User: What chemical problem does PaREP15, a coiled-coil protein from Pyrobaculum, pose for a 67-residue minibinder?

Target: MSELVKRVESAVRTLAVETLNKFEKKKKVDSIQELIILATYLNMQKLDEVKNDLDNVMRAFQRLDALIDVVKELKKTIESLQAAQTGDVAKLLAEINSKLDRILDKLNIYSVESL

Starting binder: SSERLREFKREAFRFAEENKGDPAKVLSVVLQAFAEELRRNPDFSLEDIEEFFSFLHALALELKRAQ

Co-folded model of the target and the binder:
């Protein structure tokens, strides 16, 4: 977002706050211009809320992707342990790795990469 | 829930020290115990769950070194 746009946005927010303060004192809107300014301010506040909600959703997906990566690294380490083992121990490690595969399948349903 | 996770990790580490000759048992028991904790306490965040799997990975690395 350009610096000019940021300066215009700041000016609009300042004007809206001034108009809101006037409204709070007078309990009325003096003109259609004041009504438009207040409506613009409320829309800007609503857009800020949506942006924050979107940021929270994006952070949750980033955490999910990080979790998927950690489970994949755990699987690699268990495979290395399994390669050094035989018999019942190797079978149990393979069973643990299968459980991790099922966890990854469930996590991938919600992953951004699956969109 | 962060304090519950710290307590869980402490107990899991103690169990791992007691059973470090059996890496499959350690990993299986700790994973199953955490799954049960998740069922009882839905307050764990995704961050808590990520931290748990990071801990389990670190534990698996230590068990690998002990081979």
């Amino acid at each position: 977002m350009s610096e000019l746009v940021k300066r215009v946005e700041s000016a609009v927010r300042t004007l809206a706050v001034e108009t809101l303060n006037k409204f709070e004192k007078k309990k009325k809107v003096d003109s259609i211009q004041e009504l438009i300014i207040l409506a613009t301010y409320l829309n800007m506040q609503k857009l800020d809320e949506v942006k924050n909600d979107l940021d929270n959703v994006m952070r949750a997906f980033q955490r999910l992707d990080a979790l998927i990566d950690v489970v994949k690294e755990l699987k690699k380490t268990i495979e290395s342990l399994q390669a050094a083992q035989t018999g019942d121990v190797a079978k149990l490690l393979a069973e643990i790795n299968s459980k991790l595969d099922r966890i990854l399948d469930k996590l991938n349903i919600y992953s951004v990469e699956s969109l | 829930s962060s304090e519950r996770l710290r307590e869980f990790k402490r107990e899991a580490f103690r169990f791992a020290e007691e059973n470090k000759g059996d890496p499959a048992k350690v990993l299986s028991v700790v994973l199953q115990a955490f799954a049960e904790e998740l069922r009882r306490n839905p307050d764990f965040s995704l961050e808590d769950i990520e931290e748990f799997f990071s801990f389990l990975h670190a534990l698996a690395l230590e068990l690998k070194r002990a081979q």

Reply: The site is a largely helical surface where leucines, valines and isoleucines lie among charged and polar groups, so a binder must cover hydrocarbon without stranding charges. At the start, the binder's third helix runs along the target from Arg63 to Leu81, while its second helix meets target Ile78, Leu92, Leu93 and Ile96. All structures and outcomes here are computed, and none has been confirmed by experiment.

User: With the starting binder as the current lead, rank a variant with leucine in place of Ser28, tryptophan in place of Glu50, isoleucine in place of Phe53 and glutamine in place of Ser54.

Reply: The current lead is predicted to bind more strongly, and it stays. Its Glu50 forms a salt bridge with target Arg63, and its Phe53 covers target Leu67, Val71 and Leu74. Ser28 meets target Ile96, and Ser54 grazes target Val70. The variant has no reliable placement. Losing the charge and the ring could both hurt, but the mutations cannot be judged separately.

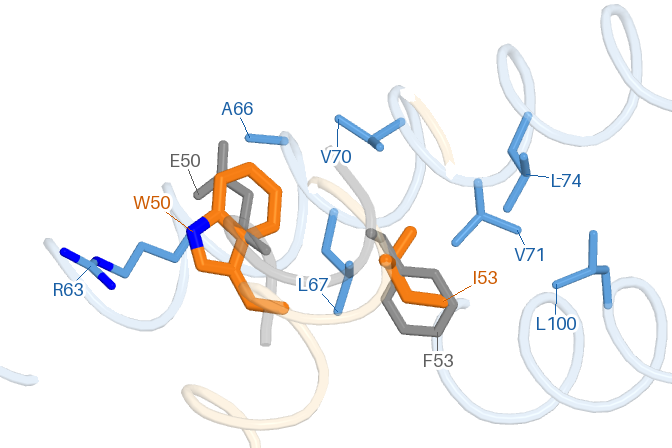
Isoleucine in place of Phe53 and tryptophan in place of Glu50, with old side chains gray, new ones orange, and target residues including Arg63, Leu67 and Leu74 blue. In every panel, a dashed line is a polar contact in that particular model; the text counts only contacts that most of the models share.

User: Predict the consequence of aspartate in place of Gly21, arginine in place of Lys25, aspartate in place of Gln32 and alanine in place of Leu38.

Reply: Probably stronger engagement, so this becomes the current lead. On the second helix, Gln32 has no lasting partner, whereas Asp32 forms a salt bridge with target Lys99. Loop position 21 and helix position 38 make no consistent contact either way, and position 25 still only brushes target Leu92. Binder His57 also gains packing against target Thr77. The charge pair is a plausible cause, though it is not isolated.

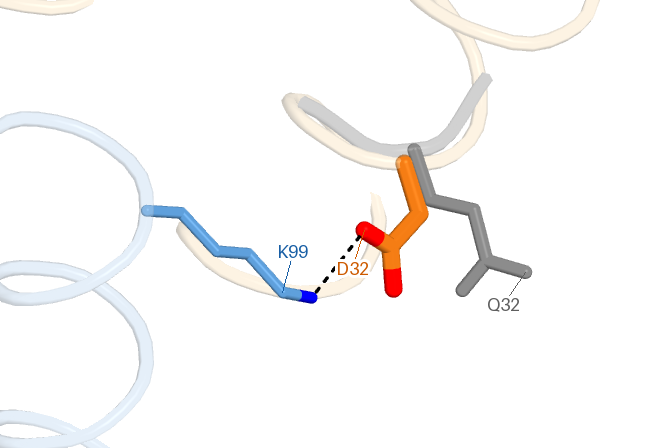
Aspartate in place of Gln32, shown with target Lys99.

User: What's arginine in place of Leu61 likely to do to binding?

Reply: Likely nothing, and the current lead stays. Leu61, on the third helix, rests against target Thr77, which arginine only skims. That contact seems to contribute little.

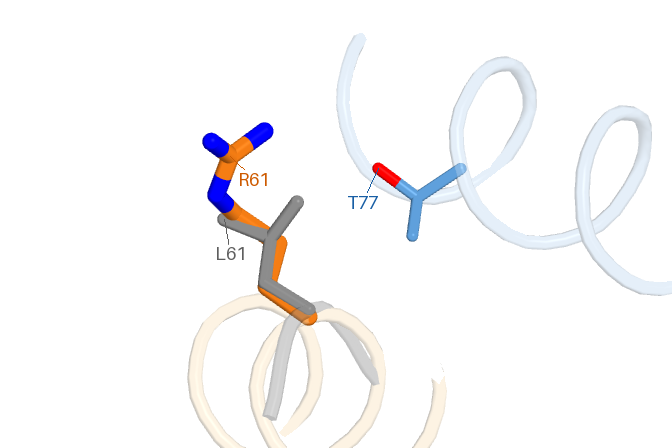
Arginine in place of Leu61, shown with target Thr77.

User: Does threonine in place of His57 improve recognition of the target?

Reply: No, predicted recognition worsens sharply, so histidine stays. From the third helix, His57 lies against target Glu73, Leu74 and Thr77 and hydrogen-bonds to Thr77. With threonine, no dependable complex emerges. This short, branched residue may lack the reach, and it is also less favorable in a helix.

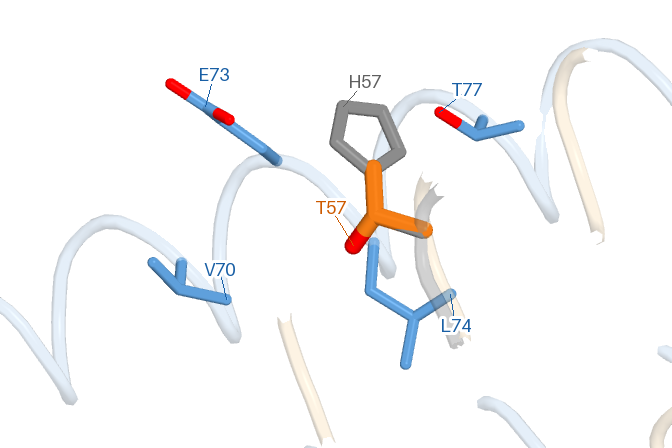
Threonine in place of His57, shown with target Glu73, Leu74 and Thr77.

User: Leucine in place of Ala35: keep or toss?

Reply: Keep; predicted binding improves, making this the current lead. Ala35, on the second helix, has no regular contact with the target, but leucine reaches target Ile103. This lone mutation probably helps by burying more hydrophobic surface while suiting the helix.

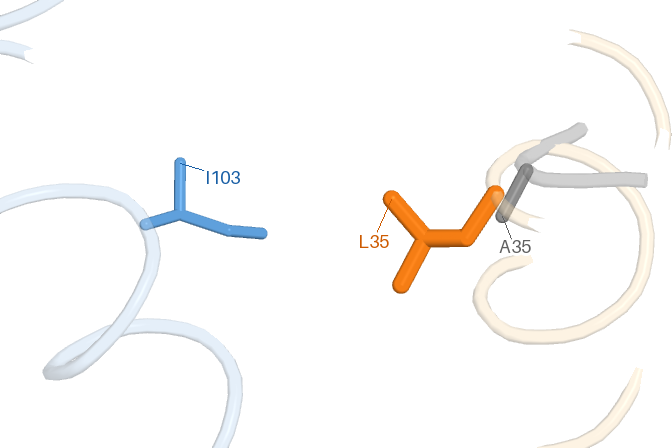
Leucine in place of Ala35, shown with target Ile103.

User: Evaluate proline in place of Leu56.

Reply: It probably underperforms the current lead by a wide margin and is dropped. Leu56 sits against target Leu74, and the variant's position on the target is uncertain. Proline removes that leucine and lacks the backbone NH a helix needs, so it may also distort the third helix.

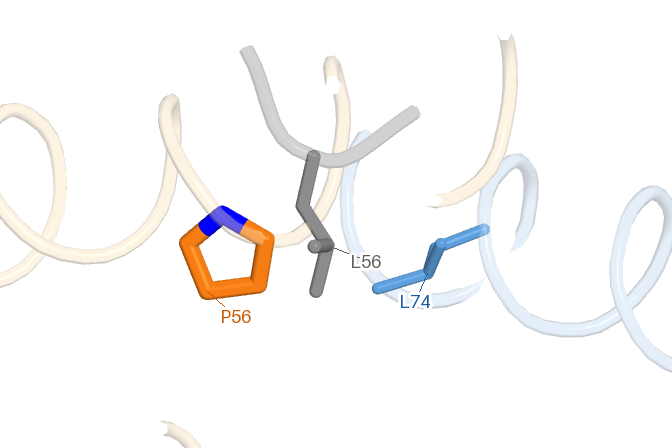
Proline in place of Leu56, shown with target Leu74.

User: Rank alanine in place of Lys64 against the current lead.

Reply: They look equivalent in the prediction, so lysine stays. Late in the third helix, Lys64 hydrogen-bonds to target Ser80 and leans on Ser80 and Leu81. Alanine keeps only the Leu81 contact. The hydrogen bond appears dispensable, perhaps because water can substitute for it.

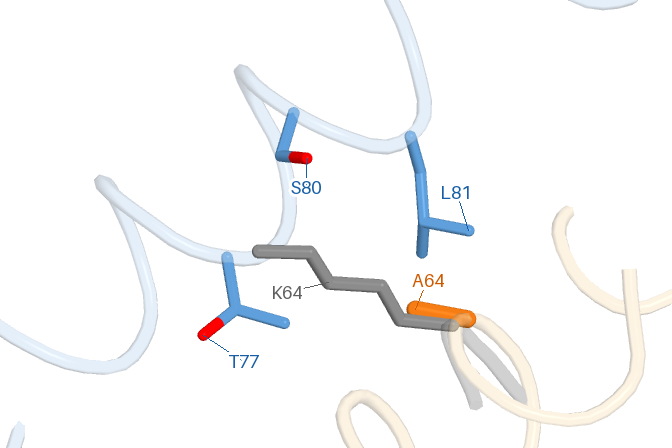
Alanine in place of Lys64, shown with target Ser80 and Leu81.

User: Predict the consequence of isoleucine in place of Ala60.

Reply: Probably much weaker engagement, so alanine stays. From the third helix, Ala60 lightly touches target Leu74, Thr77 and Leu81. Isoleucine presses on Leu74 and Thr77, but binder Glu50 loses target Ala66 and binder Leu61 loses Thr77. The extra bulk may wedge the helices apart.

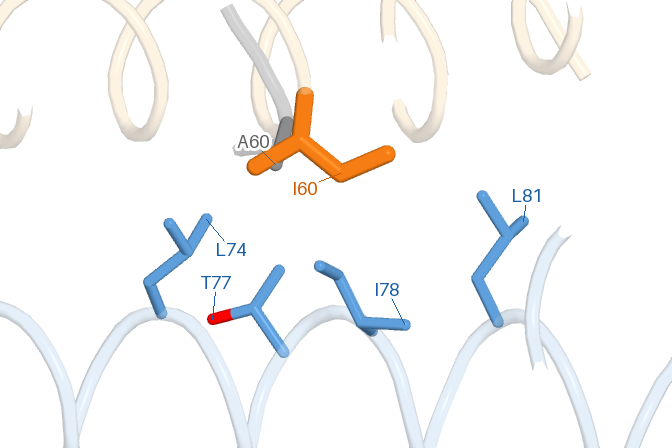
Isoleucine in place of Ala60, shown with target Leu74, Thr77 and Leu81.

User: What's isoleucine in place of Leu31 likely to do?

Reply: Likely diminish binding greatly, leaving the current lead unchanged. Leu31, on the second helix, lies against target Lys99, whose side chain is mostly hydrocarbon. The variant finds no convincing binding position. Since the two residues are isomers, shape is the likely issue: isoleucine branches closer to the backbone.

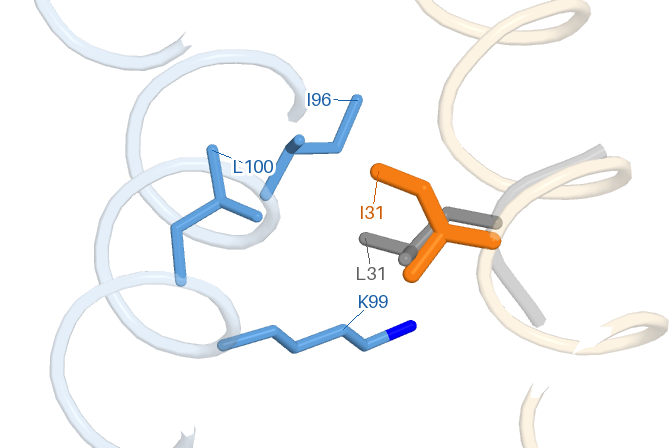
Isoleucine in place of Leu31, shown with target Ile96, Lys99 and Leu100.

User: Do arginine in place of Ser54 and tyrosine in place of Leu63 improve recognition?

Reply: Yes, predicted recognition improves, and this becomes the current lead. On the third helix, Ser54 and Leu63 only graze target Val70 and Leu81, respectively. Arginine's long chain and tyrosine's ring settle against those same hydrophobic residues. That seems to outweigh the contacts lost by binder Ala24, Glu50 and Leu61 with target Leu92, Ala66 and Thr77. Neither mutation can take sole credit.

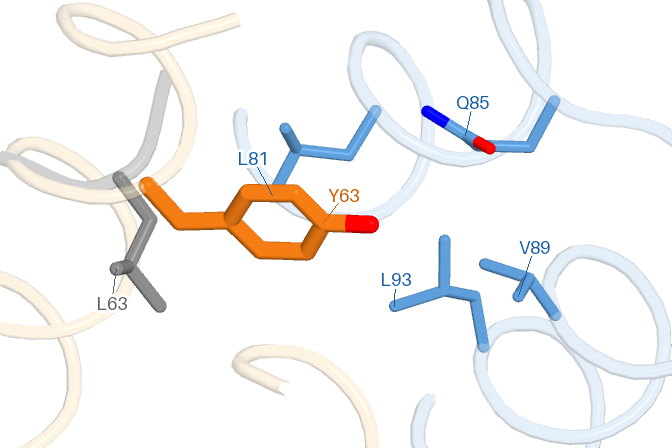
Tyrosine in place of Leu63, shown with target Leu81, Gln85, Val89 and Leu93.

User: Lysine in place of Arg54, glutamate in place of Leu56, leucine in place of His57 and glutamine in place of Tyr63: keep or toss?

Reply: Toss; predicted binding is far worse. In the current lead, these third-helix residues cover target Val70, Glu73, Leu74, Thr77 and Leu81. The variant cannot be placed with confidence. A charge beside target Leu74 and the loss of the ring at Leu81 are both plausible liabilities, but neither is isolated.

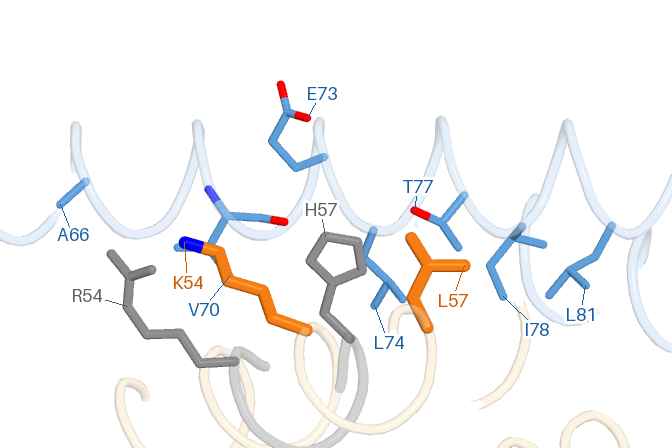
Leucine in place of His57 and lysine in place of Arg54, overlaid on the earlier design's pose with target Val70, Glu73, Leu74 and Thr77.

User: Evaluate valine in place of Leu31 together with threonine in place of His57.

Reply: The variant probably falls far short of the current lead, which stays. Val31 gives up target Lys99 and only brushes target Ile96. Thr57 keeps target Leu74 but loses Glu73 and Thr77. Binder Glu50 and Leu61 gain target Val70 and Thr77, apparently without compensating. Both new residues are short and branch near the backbone, echoing the earlier losses at these positions.

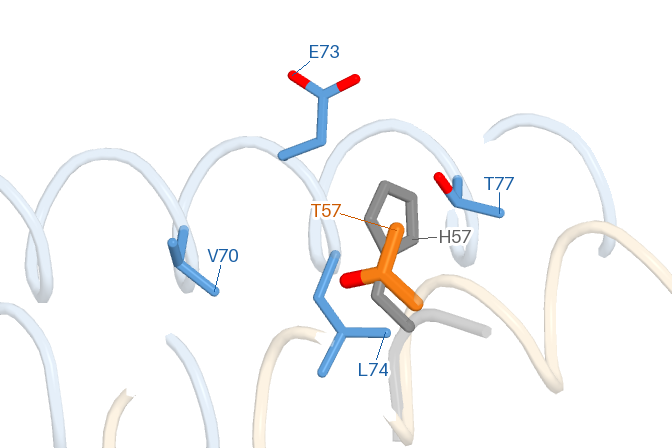
Threonine in place of His57, shown with target Val70, Glu73, Leu74 and Thr77.

User: Rank arginine in place of Lys20, with leucine in place of Lys64, against the current lead.

Reply: Their predicted binding looks alike, so neither mutation is carried forward. Loop position 20 has no stable partner either way. Leu64 trades the hydrogen bond to target Ser80 for packing across target Thr77, Ser80 and Leu81. Binder Ala24 regains target Leu92, and binder Ala60 and Leu61 meet Thr77. The added contacts bring no evident gain.

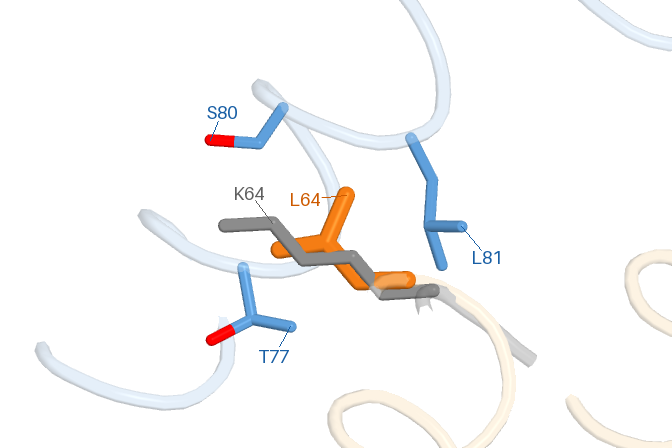
Leucine in place of Lys64, shown with target Thr77, Ser80 and Leu81.

User: Predict the consequence of tryptophan in place of His57.

Reply: Probably no change in engagement, and histidine stays. Tryptophan packs less against target Thr77 but still hydrogen-bonds to it and covers target Glu73 and Leu74. There seems to be room for a larger ring that does similar work.

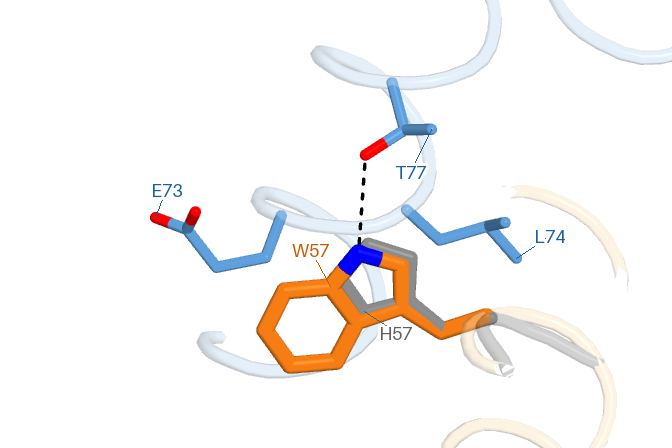
Tryptophan in place of His57, shown with target Glu73, Leu74 and Thr77.

User: What are tyrosine in place of Ser28, tryptophan in place of Leu31, isoleucine in place of Arg54 and tyrosine in place of Gln67 likely to do?

Reply: Likely diminish binding severely, so all are dropped. Tyr28 keeps target Leu92 and Ile96 and adds a hydrogen bond to target Glu95. Trp31 extends from target Lys99 to Leu100 and Ile103. Ile54 retains target Val70, while the binder's terminal residue loses its faint touch on target Leu81, Ala84 and Gln85. Binder Arg25 and Leu46 also gain target Leu92 and Leu64. These mostly richer contacts do not explain the loss.

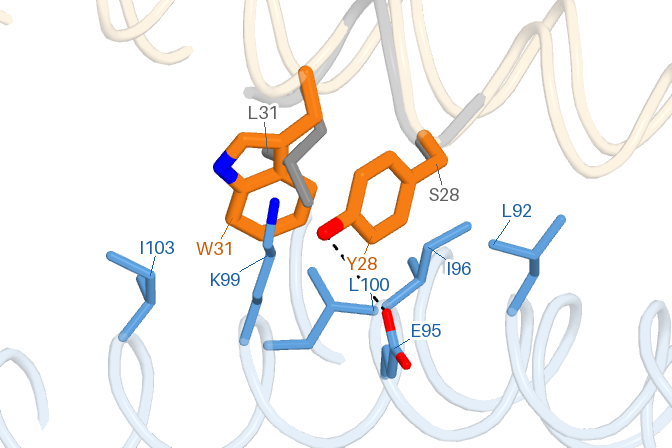
Tyrosine in place of Ser28 and tryptophan in place of Leu31, shown with target Leu92, Glu95, Lys99 and Ile103.

User: Does leucine in place of His57 improve recognition?

Reply: No; predicted recognition is about the same, and histidine stays. Leucine keeps target Glu73 and Leu74 but loses Thr77, hydrogen bond included. Binder Glu47 also loses a salt bridge with target Arg63. Taken with threonine and tryptophan, this suggests that reach matters more at position 57 than hydrogen bonding. It also points to the other mutations in the earlier variant containing Leu57.

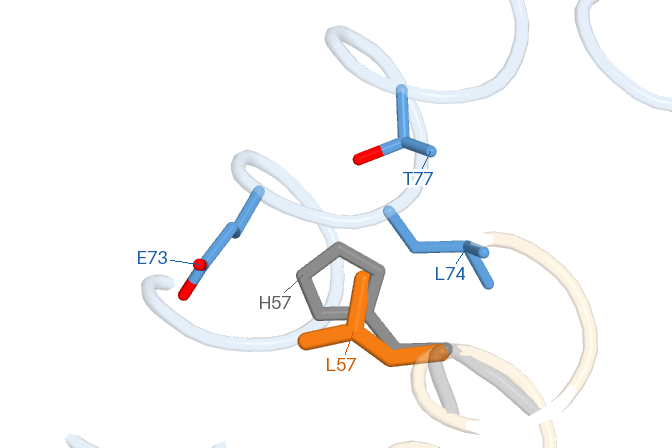
Leucine in place of His57, shown with target Glu73, Leu74 and Thr77.

User: Tryptophan in place of Arg25, alanine in place of Leu31, phenylalanine in place of Glu50 and arginine in place of Gln67: keep or toss?

Reply: Toss; predicted binding drops steeply, and no trustworthy arrangement emerges. Arg25 and Gln67 have only glancing contacts to lose. Alanine, however, removes the leucine lying against target Lys99, and phenylalanine cannot form Glu50's salt bridge with target Arg63. Either could matter, but the combination hides the cause.

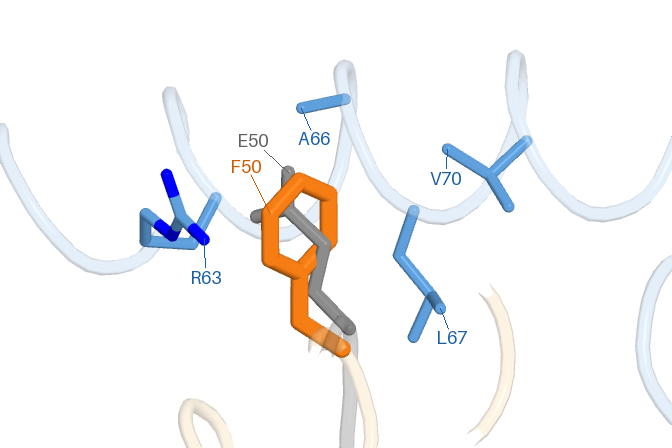
Phenylalanine in place of Glu50, shown with target Arg63, Ala66, Leu67 and Val70.

User: Which design is best overall?

Reply: The current lead, carrying Asp21, Arg25, Asp32, Leu35, Ala38, Arg54 and Tyr63. It is predicted to bind far better than the start, with a confidently modelled interface.

Final binder: SSERLREFKREAFRFAEENKDDPARVLSVVLDAFLEEARRNPDFSLEDIEEFFRFLHALALEYKRAQ

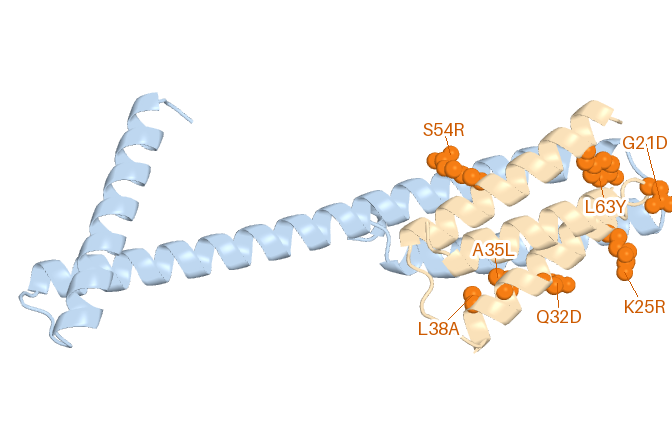
The final complex, with the target pale blue, the binder pale orange and side chains that differ from the start as orange spheres.

User: What does this target want from a binder?

Reply: The predictions favor hydrophobic coverage from both binder helices, with acids facing the target's basic residues. On the third helix, Ile49, Phe53 and Leu56 cover target Leu67, Val71 and Leu74. Position 57 suits histidine, tryptophan or leucine, each able to reach target Glu73 and Leu74. Arg54 and Tyr63, favored as a pair, extend over target Val70 and Leu81, while Glu47 and Glu50 pair with target Arg63.

On the second helix, the predictions favor leucine at 31 against target Lys99 and leucine at 35 against target Ile103. Asp32 also pairs with Lys99, though its benefit is seen only alongside other mutations.

Binder positions 61 and 64 appear tolerant. The predictions disfavor proline at 56, threonine at 57, isoleucine at 31 and isoleucine's bulk at 60, where alanine fits. Variants with aromatics at 50 also fare poorly, though always in combination. Added contacts seem to help only where the side chain's shape suits the space.